# A nanobody on the helical face of a BolA protein

The surface this nanobody covers is mostly helical, with hydrophobic side chains set among glutamines and glutamates. It belongs to a BolA family transcriptional regulator from Gammaproteobacteria.

Target sequence: MNSRIDIIEQILRQELNIHELIIEDEGHLHKGHKPAKEGKMHLRISIVSDDFIDSSPIQRHQIIYSLLAEFLKDELHALSLELKTIEEMGVD

Starting nanobody: QVQLAESGGGLVQAGGSLRLSCAASGRSISDYTMGWFRQAPGKERDFVAGIKRVIGNTYYADSVKGRFTITRDNYKNTLYLQMDSLKPEDTAVYYCKGTGLSLETGLLQDVWGQGTLVTVSS

Residues are numbered sequentially along each chain, with no antibody numbering scheme. The structures are predictions, and every statement about binding is inferred from them, not measured. Each round alters the baseline, the best design so far, and its substitutions are kept only if they improve on it.

## CDR2 and the neighbouring loops

Arg53 in the binder's CDR2 hydrogen-bonds through its backbone to the target's Glu15, packs against Leu67 and bonds to that leucine's backbone. Gly106 in CDR3 grazes the target's Ile7. What does Arg53→Pro + Gly106→Leu do?

Predicted affinity falls, and the binder has no reliable placement. Proline lacks a backbone NH and restricts the loop, which could disturb the bond to Glu15, but this round alone cannot separate the substitutions.

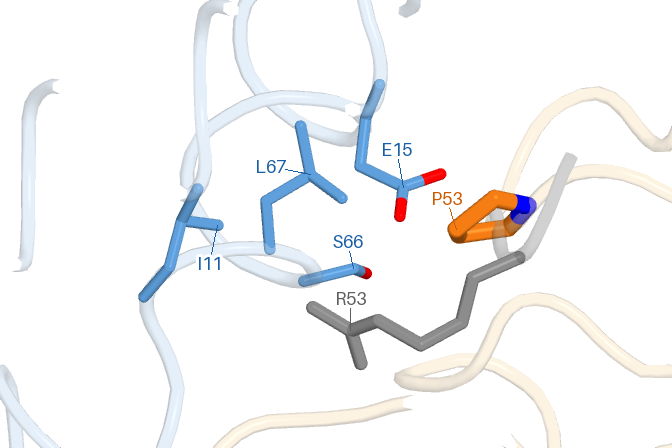
Arg53→Pro near the target's Ile11, Glu15, Ser66 and Leu67, with the old side chain gray, the new one orange and target residues blue. The close-ups each come from a single predicted structure, whose polar contacts are dashed; the text counts only contacts that most of the models share.

What happens with Gly106→Leu alone, at that faint contact with the target's Ile7?

Predicted affinity rises, and Leu106 enters the baseline. It only brushes the target's Ile7 and Glu75, so contacts explain little; replacing a flexible glycine may steady the loop. The comparison also pins the previous loss on Pro53.

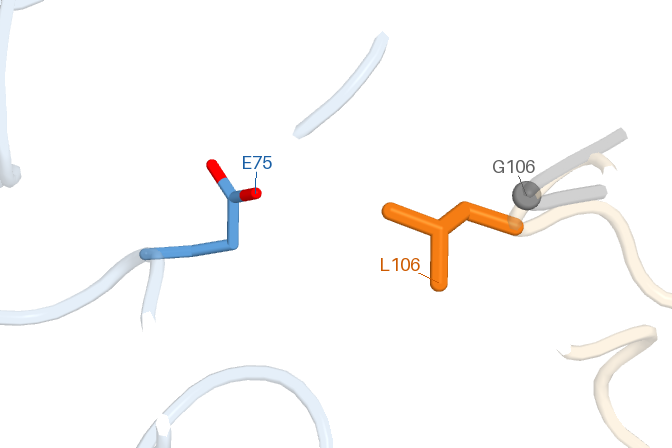
Gly106→Leu beside the target's Glu75.

In CDR1, Thr33 rests on the target's Gln14. Does Thr33→Ser make a difference?

The modelled interface is essentially unchanged, so threonine stays. Serine touches the target's Gln14 and Glu15 only lightly, suggesting that the missing methyl group contributes little.

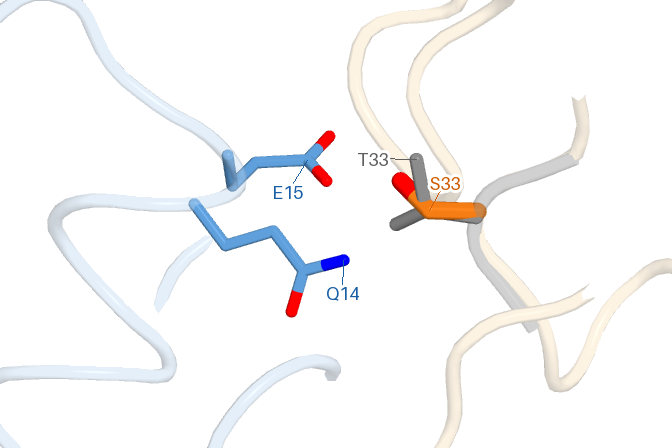
Thr33→Ser near the target's Gln14 and Glu15.

Arg53 holds the target's Glu15 and Leu67, while Leu107 in CDR3 lies against Ile7. How does Arg53→Lys + Leu107→Phe fare?

The pair is predicted to weaken binding. Phe107 still meets Ile7, and Lys53 keeps the backbone bond to Glu15 but loses its hold on Leu67. Positive charge may be no substitute for arginine's reach and guanidinium group, though phenylalanine could share the blame.

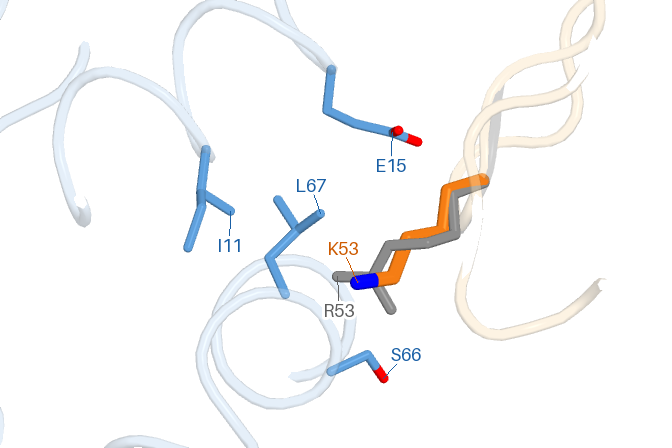
Arg53→Lys among the target's Ile11, Glu15, Ser66 and Leu67.

What does Arg53→Tyr make of the same links to the target's Glu15 and Leu67?

Predicted affinity falls sharply, with no dependable pose. A rigid ring probably cannot copy the way arginine lies along Leu67 while bonding to its backbone.

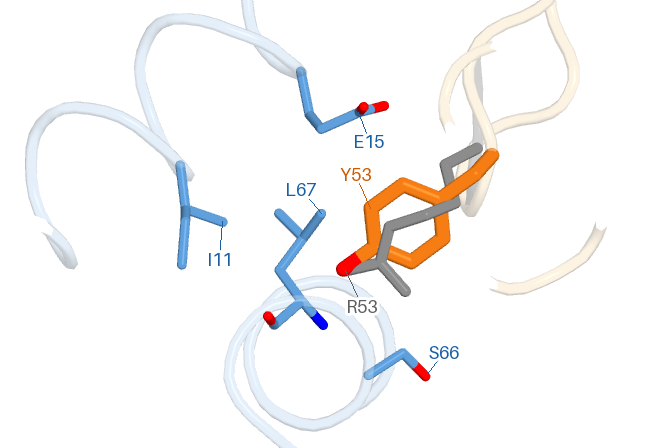
Arg53→Tyr with the target's Ile11, Glu15, Ser66 and Leu67.

Next door in CDR2, Lys52 lies against the target's Glu15 and hydrogen-bonds to the backbone of Gln14. What follows from Lys52→Trp?

It is predicted to destabilize the complex severely, and the binder's position becomes uncertain. A slim, positive side chain plausibly suits this acidic spot better than a bulky, neutral indole.

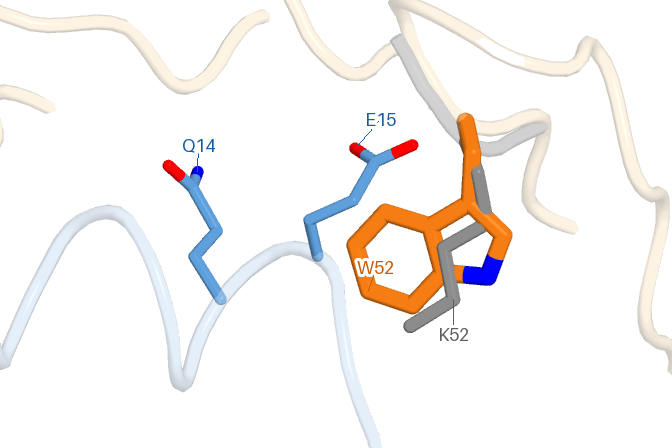
Lys52→Trp, laid onto the earlier design's pose, beside the target's Gln14 and Glu15.

## Around the target's first helix

Leu108 in CDR3 packs against the target's Gln10 and Ile11. What is the effect of the isomer swap Leu108→Ile?

The modelled interface deteriorates badly, and no trustworthy pose emerges. Isoleucine is similarly hydrophobic but branches nearer the backbone, so shape seems to matter here.

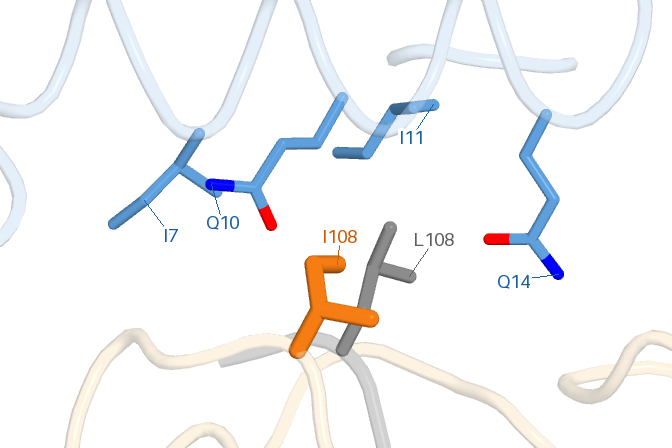
Leu108→Ile beside the target's Ile7, Gln10, Ile11 and Gln14.

And Leu108→Phe, against the same Gln10 and Ile11 of the target?

Predicted affinity falls, though less than with isoleucine, and the pose is again unresolved. The ring may be too broad for a space that leucine fits.

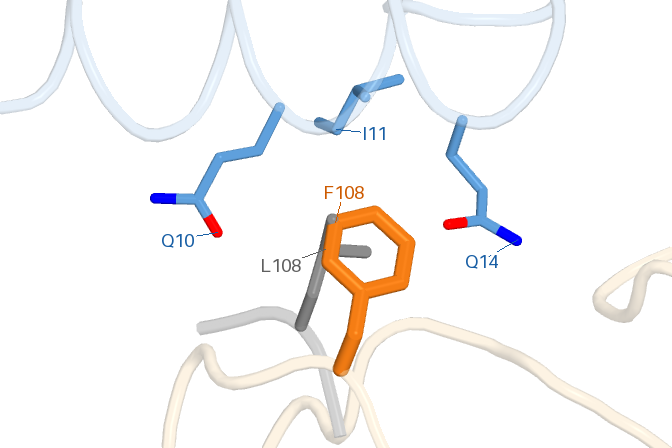
Leu108→Phe beside the target's Gln10, Ile11 and Gln14.

Thr99 in CDR3 leans on the target's Gln14. What comes of Thr99→Gly?

The substitution is predicted to weaken binding and leaves the docking uncertain. Glycine offers Gln14 no side chain and may also loosen the base of the loop.

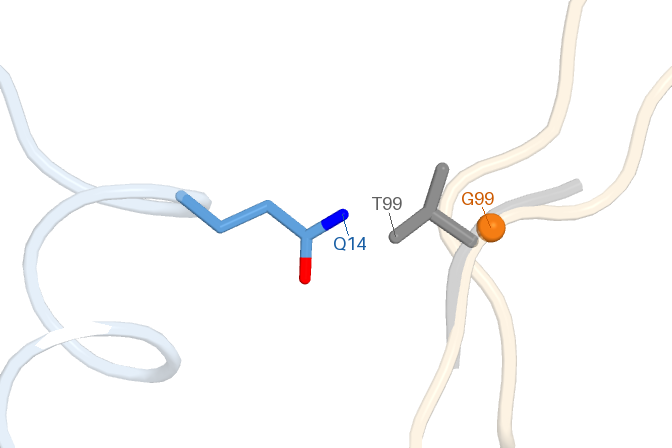
Thr99→Gly next to the target's Gln14.

Back at Lys52, which touches the target's Glu15 and bonds to the Gln14 backbone, how does Lys52→Arg compare?

The modelled interface deteriorates. Arginine still packs on Glu15, bonds to its backbone instead of Gln14's, and forms a salt bridge with the target's Asp51, which the binder's Ile55 now touches too. These gains apparently do not make up for losing lysine's particular fit.

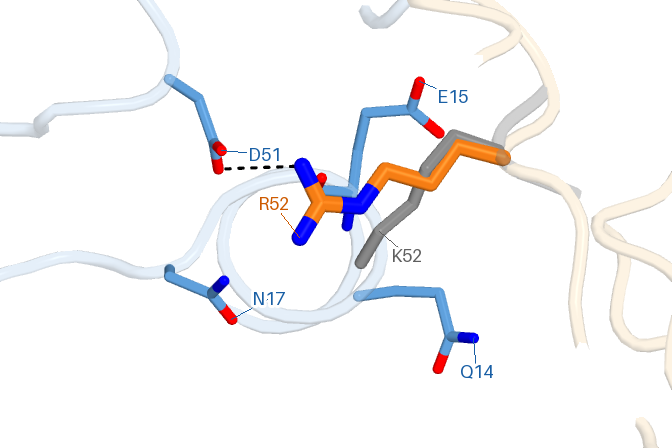
Lys52→Arg with the target's Gln14, Glu15, Asn17 and Asp51.

Thr33 meets the target's Gln14, and Leu101 in CDR3 sits against Glu70 and Phe71. What does Thr33→Tyr + Leu101→Phe bring?

Together they are predicted to destabilize the complex, with no clear pose. Either ring might crowd the interface, and neither is tested alone.

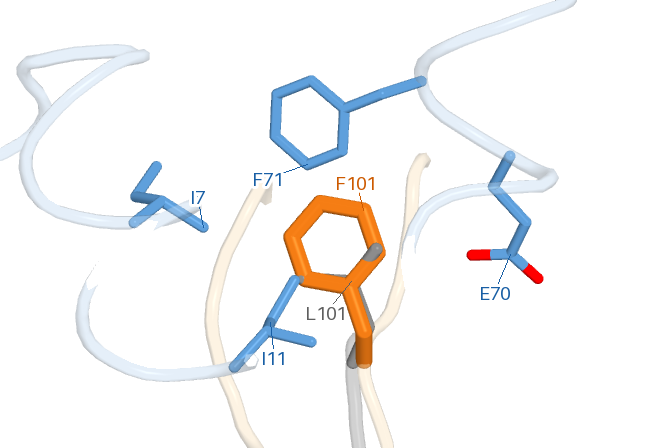
Leu101→Phe among the target's Ile7, Ile11, Glu70 and Phe71.

How does Thr99→His do where threonine contacts the target's Gln14?

Predicted affinity falls. Histidine still packs against Gln14, and the binder's Ile55 picks up the target's Asp51, so the contacts do not explain the loss. The ring may simply fit less comfortably.

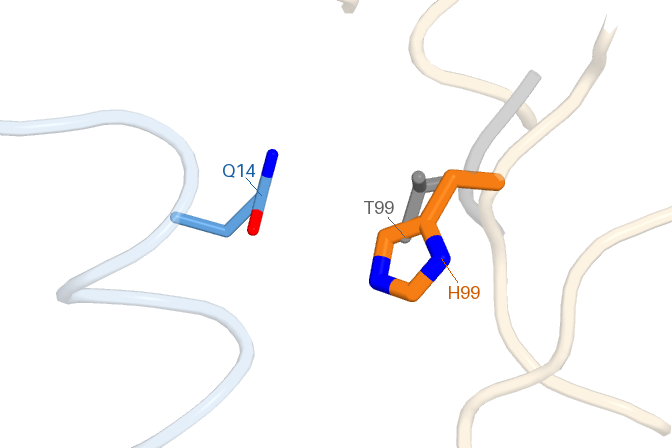
Thr99→His next to the target's Gln14.

With Leu101 lying on the target's Glu70 and Phe71, what does Leu101→Ile change?

It is predicted to weaken binding. Isoleucine keeps Phe71 but trades Glu70 for the target's Ile11, while the binder's Ile55 again reaches Asp51. Leucine's more distant branch point may span this patch better.

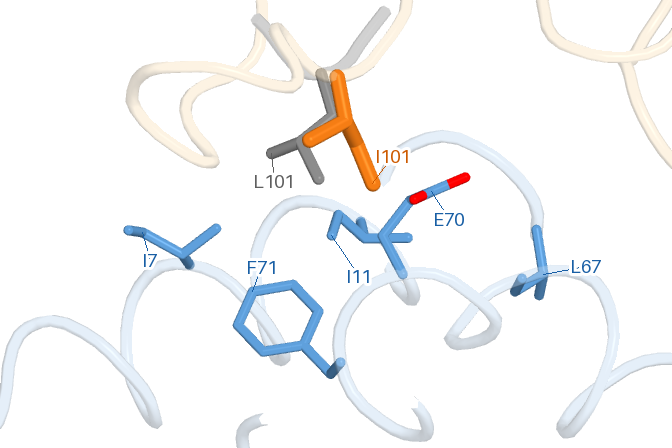
Leu101→Ile among the target's Ile7, Ile11, Leu67, Glu70 and Phe71.

## Along CDR3

Leu107 makes a hydrophobic contact with the target's Ile7. What happens with the polar substitution Leu107→Gln?

The modelled interface improves, and Gln107 joins the baseline. Glutamine keeps Ile7, adds packing on the target's Met1 and hydrogen-bonds to the backbone of Asn2. Its methylene groups probably preserve the nonpolar contact while its amide supplies a bond that leucine's side chain cannot.

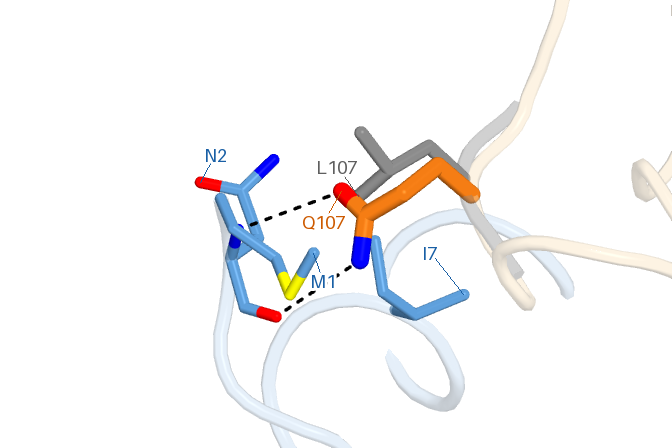
Leu107→Gln near the target's Met1, Asn2 and Ile7.

Thr99 packs on the target's Gln14, whereas Thr105 has no lasting contact. What is the result of Thr99→Asn + Thr105→Asn?

The pair is predicted to stabilize the complex, and both are carried forward. Asn99 hydrogen-bonds to Gln14, and Asn105 rests on the target's Met1. Elsewhere, the binder's Leu101 gains the target's Ile11, and Thr33 stops packing on Gln14. Amide pairing and wider coverage of the N-terminus are both plausible reasons, so neither substitution gets sole credit.

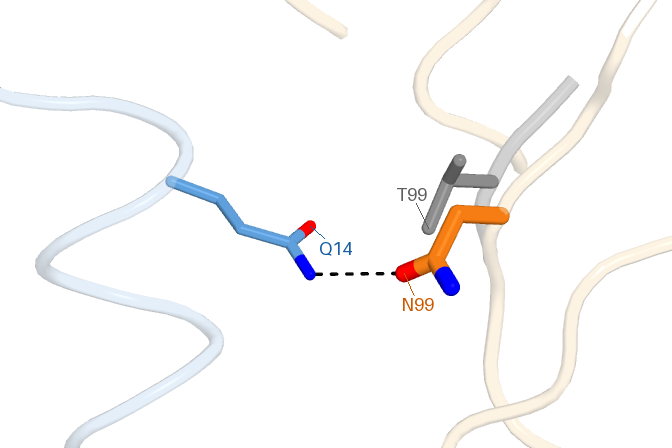
Thr99→Asn next to the target's Gln14.

## The two flanks of the interface

In CDR2, Val54 and Ile55 both bond through their backbones to the target's Glu15. Val54 also covers Ile63, Ser66 and Leu67, and Ile55 packs on Glu15 and Ile63. What does Val54→Tyr + Ile55→Val do?

Predicted affinity falls steeply. Tyr54 keeps only Ser66 and Leu67, and Val55 touches only Asp51. The binder's Lys52 and Arg53 lose their bonds to the target's Gln14 and Leu67 backbones, although Thr33 and Arg53 gain contacts with Glu15. The loop appears to shift out of its seat, and either substitution could be responsible.

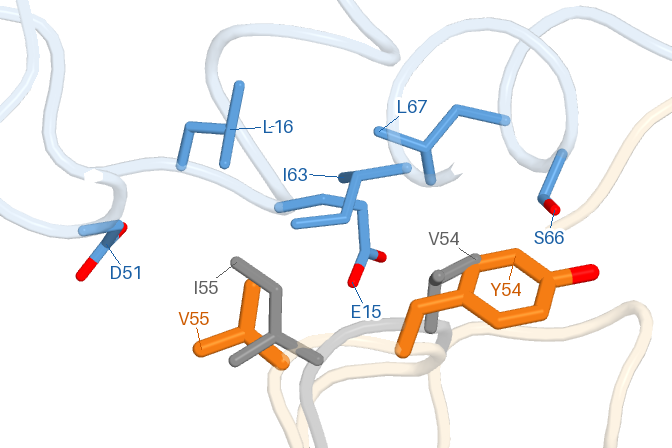
Val54→Tyr + Ile55→Val with the target's Glu15, Leu16, Asp51, Ile63, Ser66 and Leu67.

In the current baseline, Leu106 packs against the target's Phe71 and Glu75, and Gln107 engages Met1, Asn2 and Ile7. How does Leu106→Val + Gln107→Leu turn out?

It is predicted to weaken binding greatly. Val106 retains only Phe71, Leu107 merely skims Ile7, and the binder's Asn105 loses Met1. Undoing the earlier gain at 107 probably accounts for some of this, and the shorter valine may add to it.

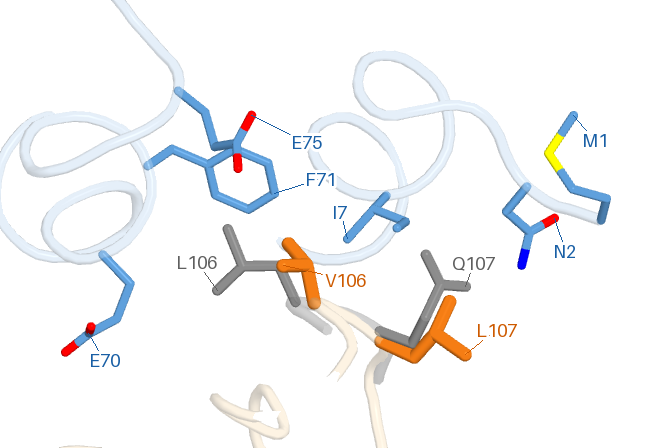
Leu106→Val + Gln107→Leu with the target's Met1, Asn2, Ile7, Glu70, Phe71 and Glu75.

Gln109 in CDR3 has no persistent partner on the target. Does Gln109→Glu matter?

Predicted affinity holds about level, and glutamine stays. Glutamate finds no partner either, so the charge probably lies too far away to count. The binder's Ile55 touches the target's Asp51, with no evident benefit.

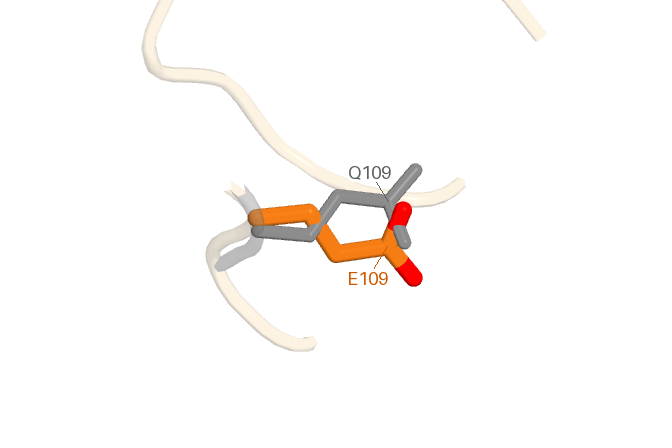
Gln109→Glu, with no target residue close enough to be drawn.

Ile55 contacts the target's Glu15 and Ile63, and Leu106 contacts Phe71 and Glu75. What follows from Ile55→Lys + Leu106→Phe?

The modelled interface deteriorates. Phe106 adds the target's Glu70, while Lys55 leaves its old partners to hydrogen-bond with the target's Ser55 and the backbones of Asp51 and Ile53. The binder's Thr33 gains a bond to Glu15, and Arg53 packs on Glu15 and bonds to the Ser66 backbone. However, the bonds from Lys52 to Gln14, Arg53 to Leu67 and Val54 to Glu15 disappear. Lysine may pull CDR2 out of register, though its effect cannot be separated from phenylalanine's.

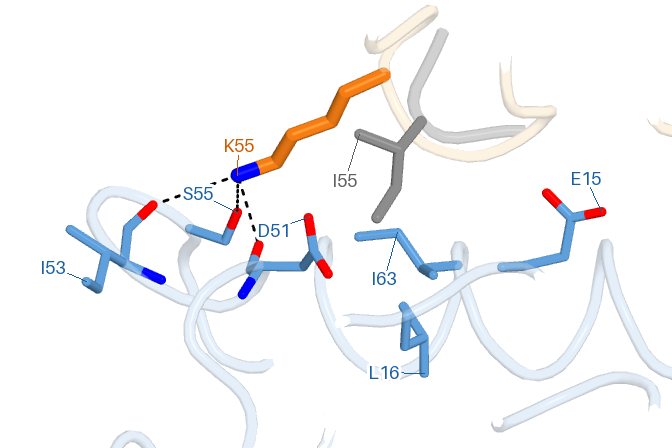
Ile55→Lys with the target's Glu15, Leu16, Asp51, Ile53, Ser55 and Ile63.

## The interface as a whole

The best design carries Thr99→Asn + Thr105→Asn + Gly106→Leu + Leu107→Gln, all in CDR3. Its predicted affinity is far above that of the starting nanobody, and its interface is modelled with moderate confidence.

Final nanobody: QVQLAESGGGLVQAGGSLRLSCAASGRSISDYTMGWFRQAPGKERDFVAGIKRVIGNTYYADSVKGRFTITRDNYKNTLYLQMDSLKPEDTAVYYCKGNGLSLENLQLQDVWGQGTLVTVSS

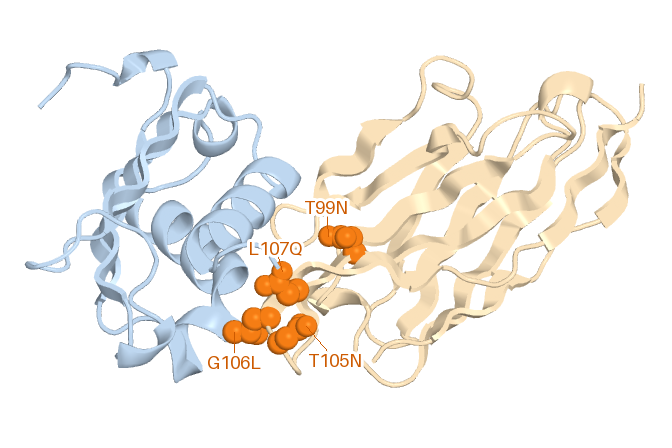
The whole final complex, with the target pale blue, the binder pale orange and the side chains that differ from the start as orange spheres.

Around the target's Glu15, the predictions favor the original CDR2. The backbones of Arg53, Val54 and Ile55 all bond to this glutamate, while their side chains cover the target's Ile63, Ser66 and Leu67. Lysine is preferred at 52 and arginine at 53, each bonding to the target's backbone. Even swapping one basic residue for the other appears only in designs with weaker predicted binding.

The target's Gln14 is best matched by small polar side chains, with Thr33 and Asn99 both hydrogen-bonding to it in the final model. The patch formed by the target's Ile7, Gln10, Ile11, Glu70, Phe71 and Glu75 favors leucines at binder positions 101, 106 and 108, with Leu103 also resting on Glu70. At the target's N-terminus, the models favor Gln107, which both packs and hydrogen-bonds, with Asn105 alongside Met1.

The predictions argue against proline at 53, glycine or histidine at 99, isoleucine at 101 or 108, and aromatic rings at 52, 53 or 108. They give no reward for reaching toward the target's Asp51, and favor new polar contacts that leave the CDR2 hydrogen bonds and the leucine packing intact.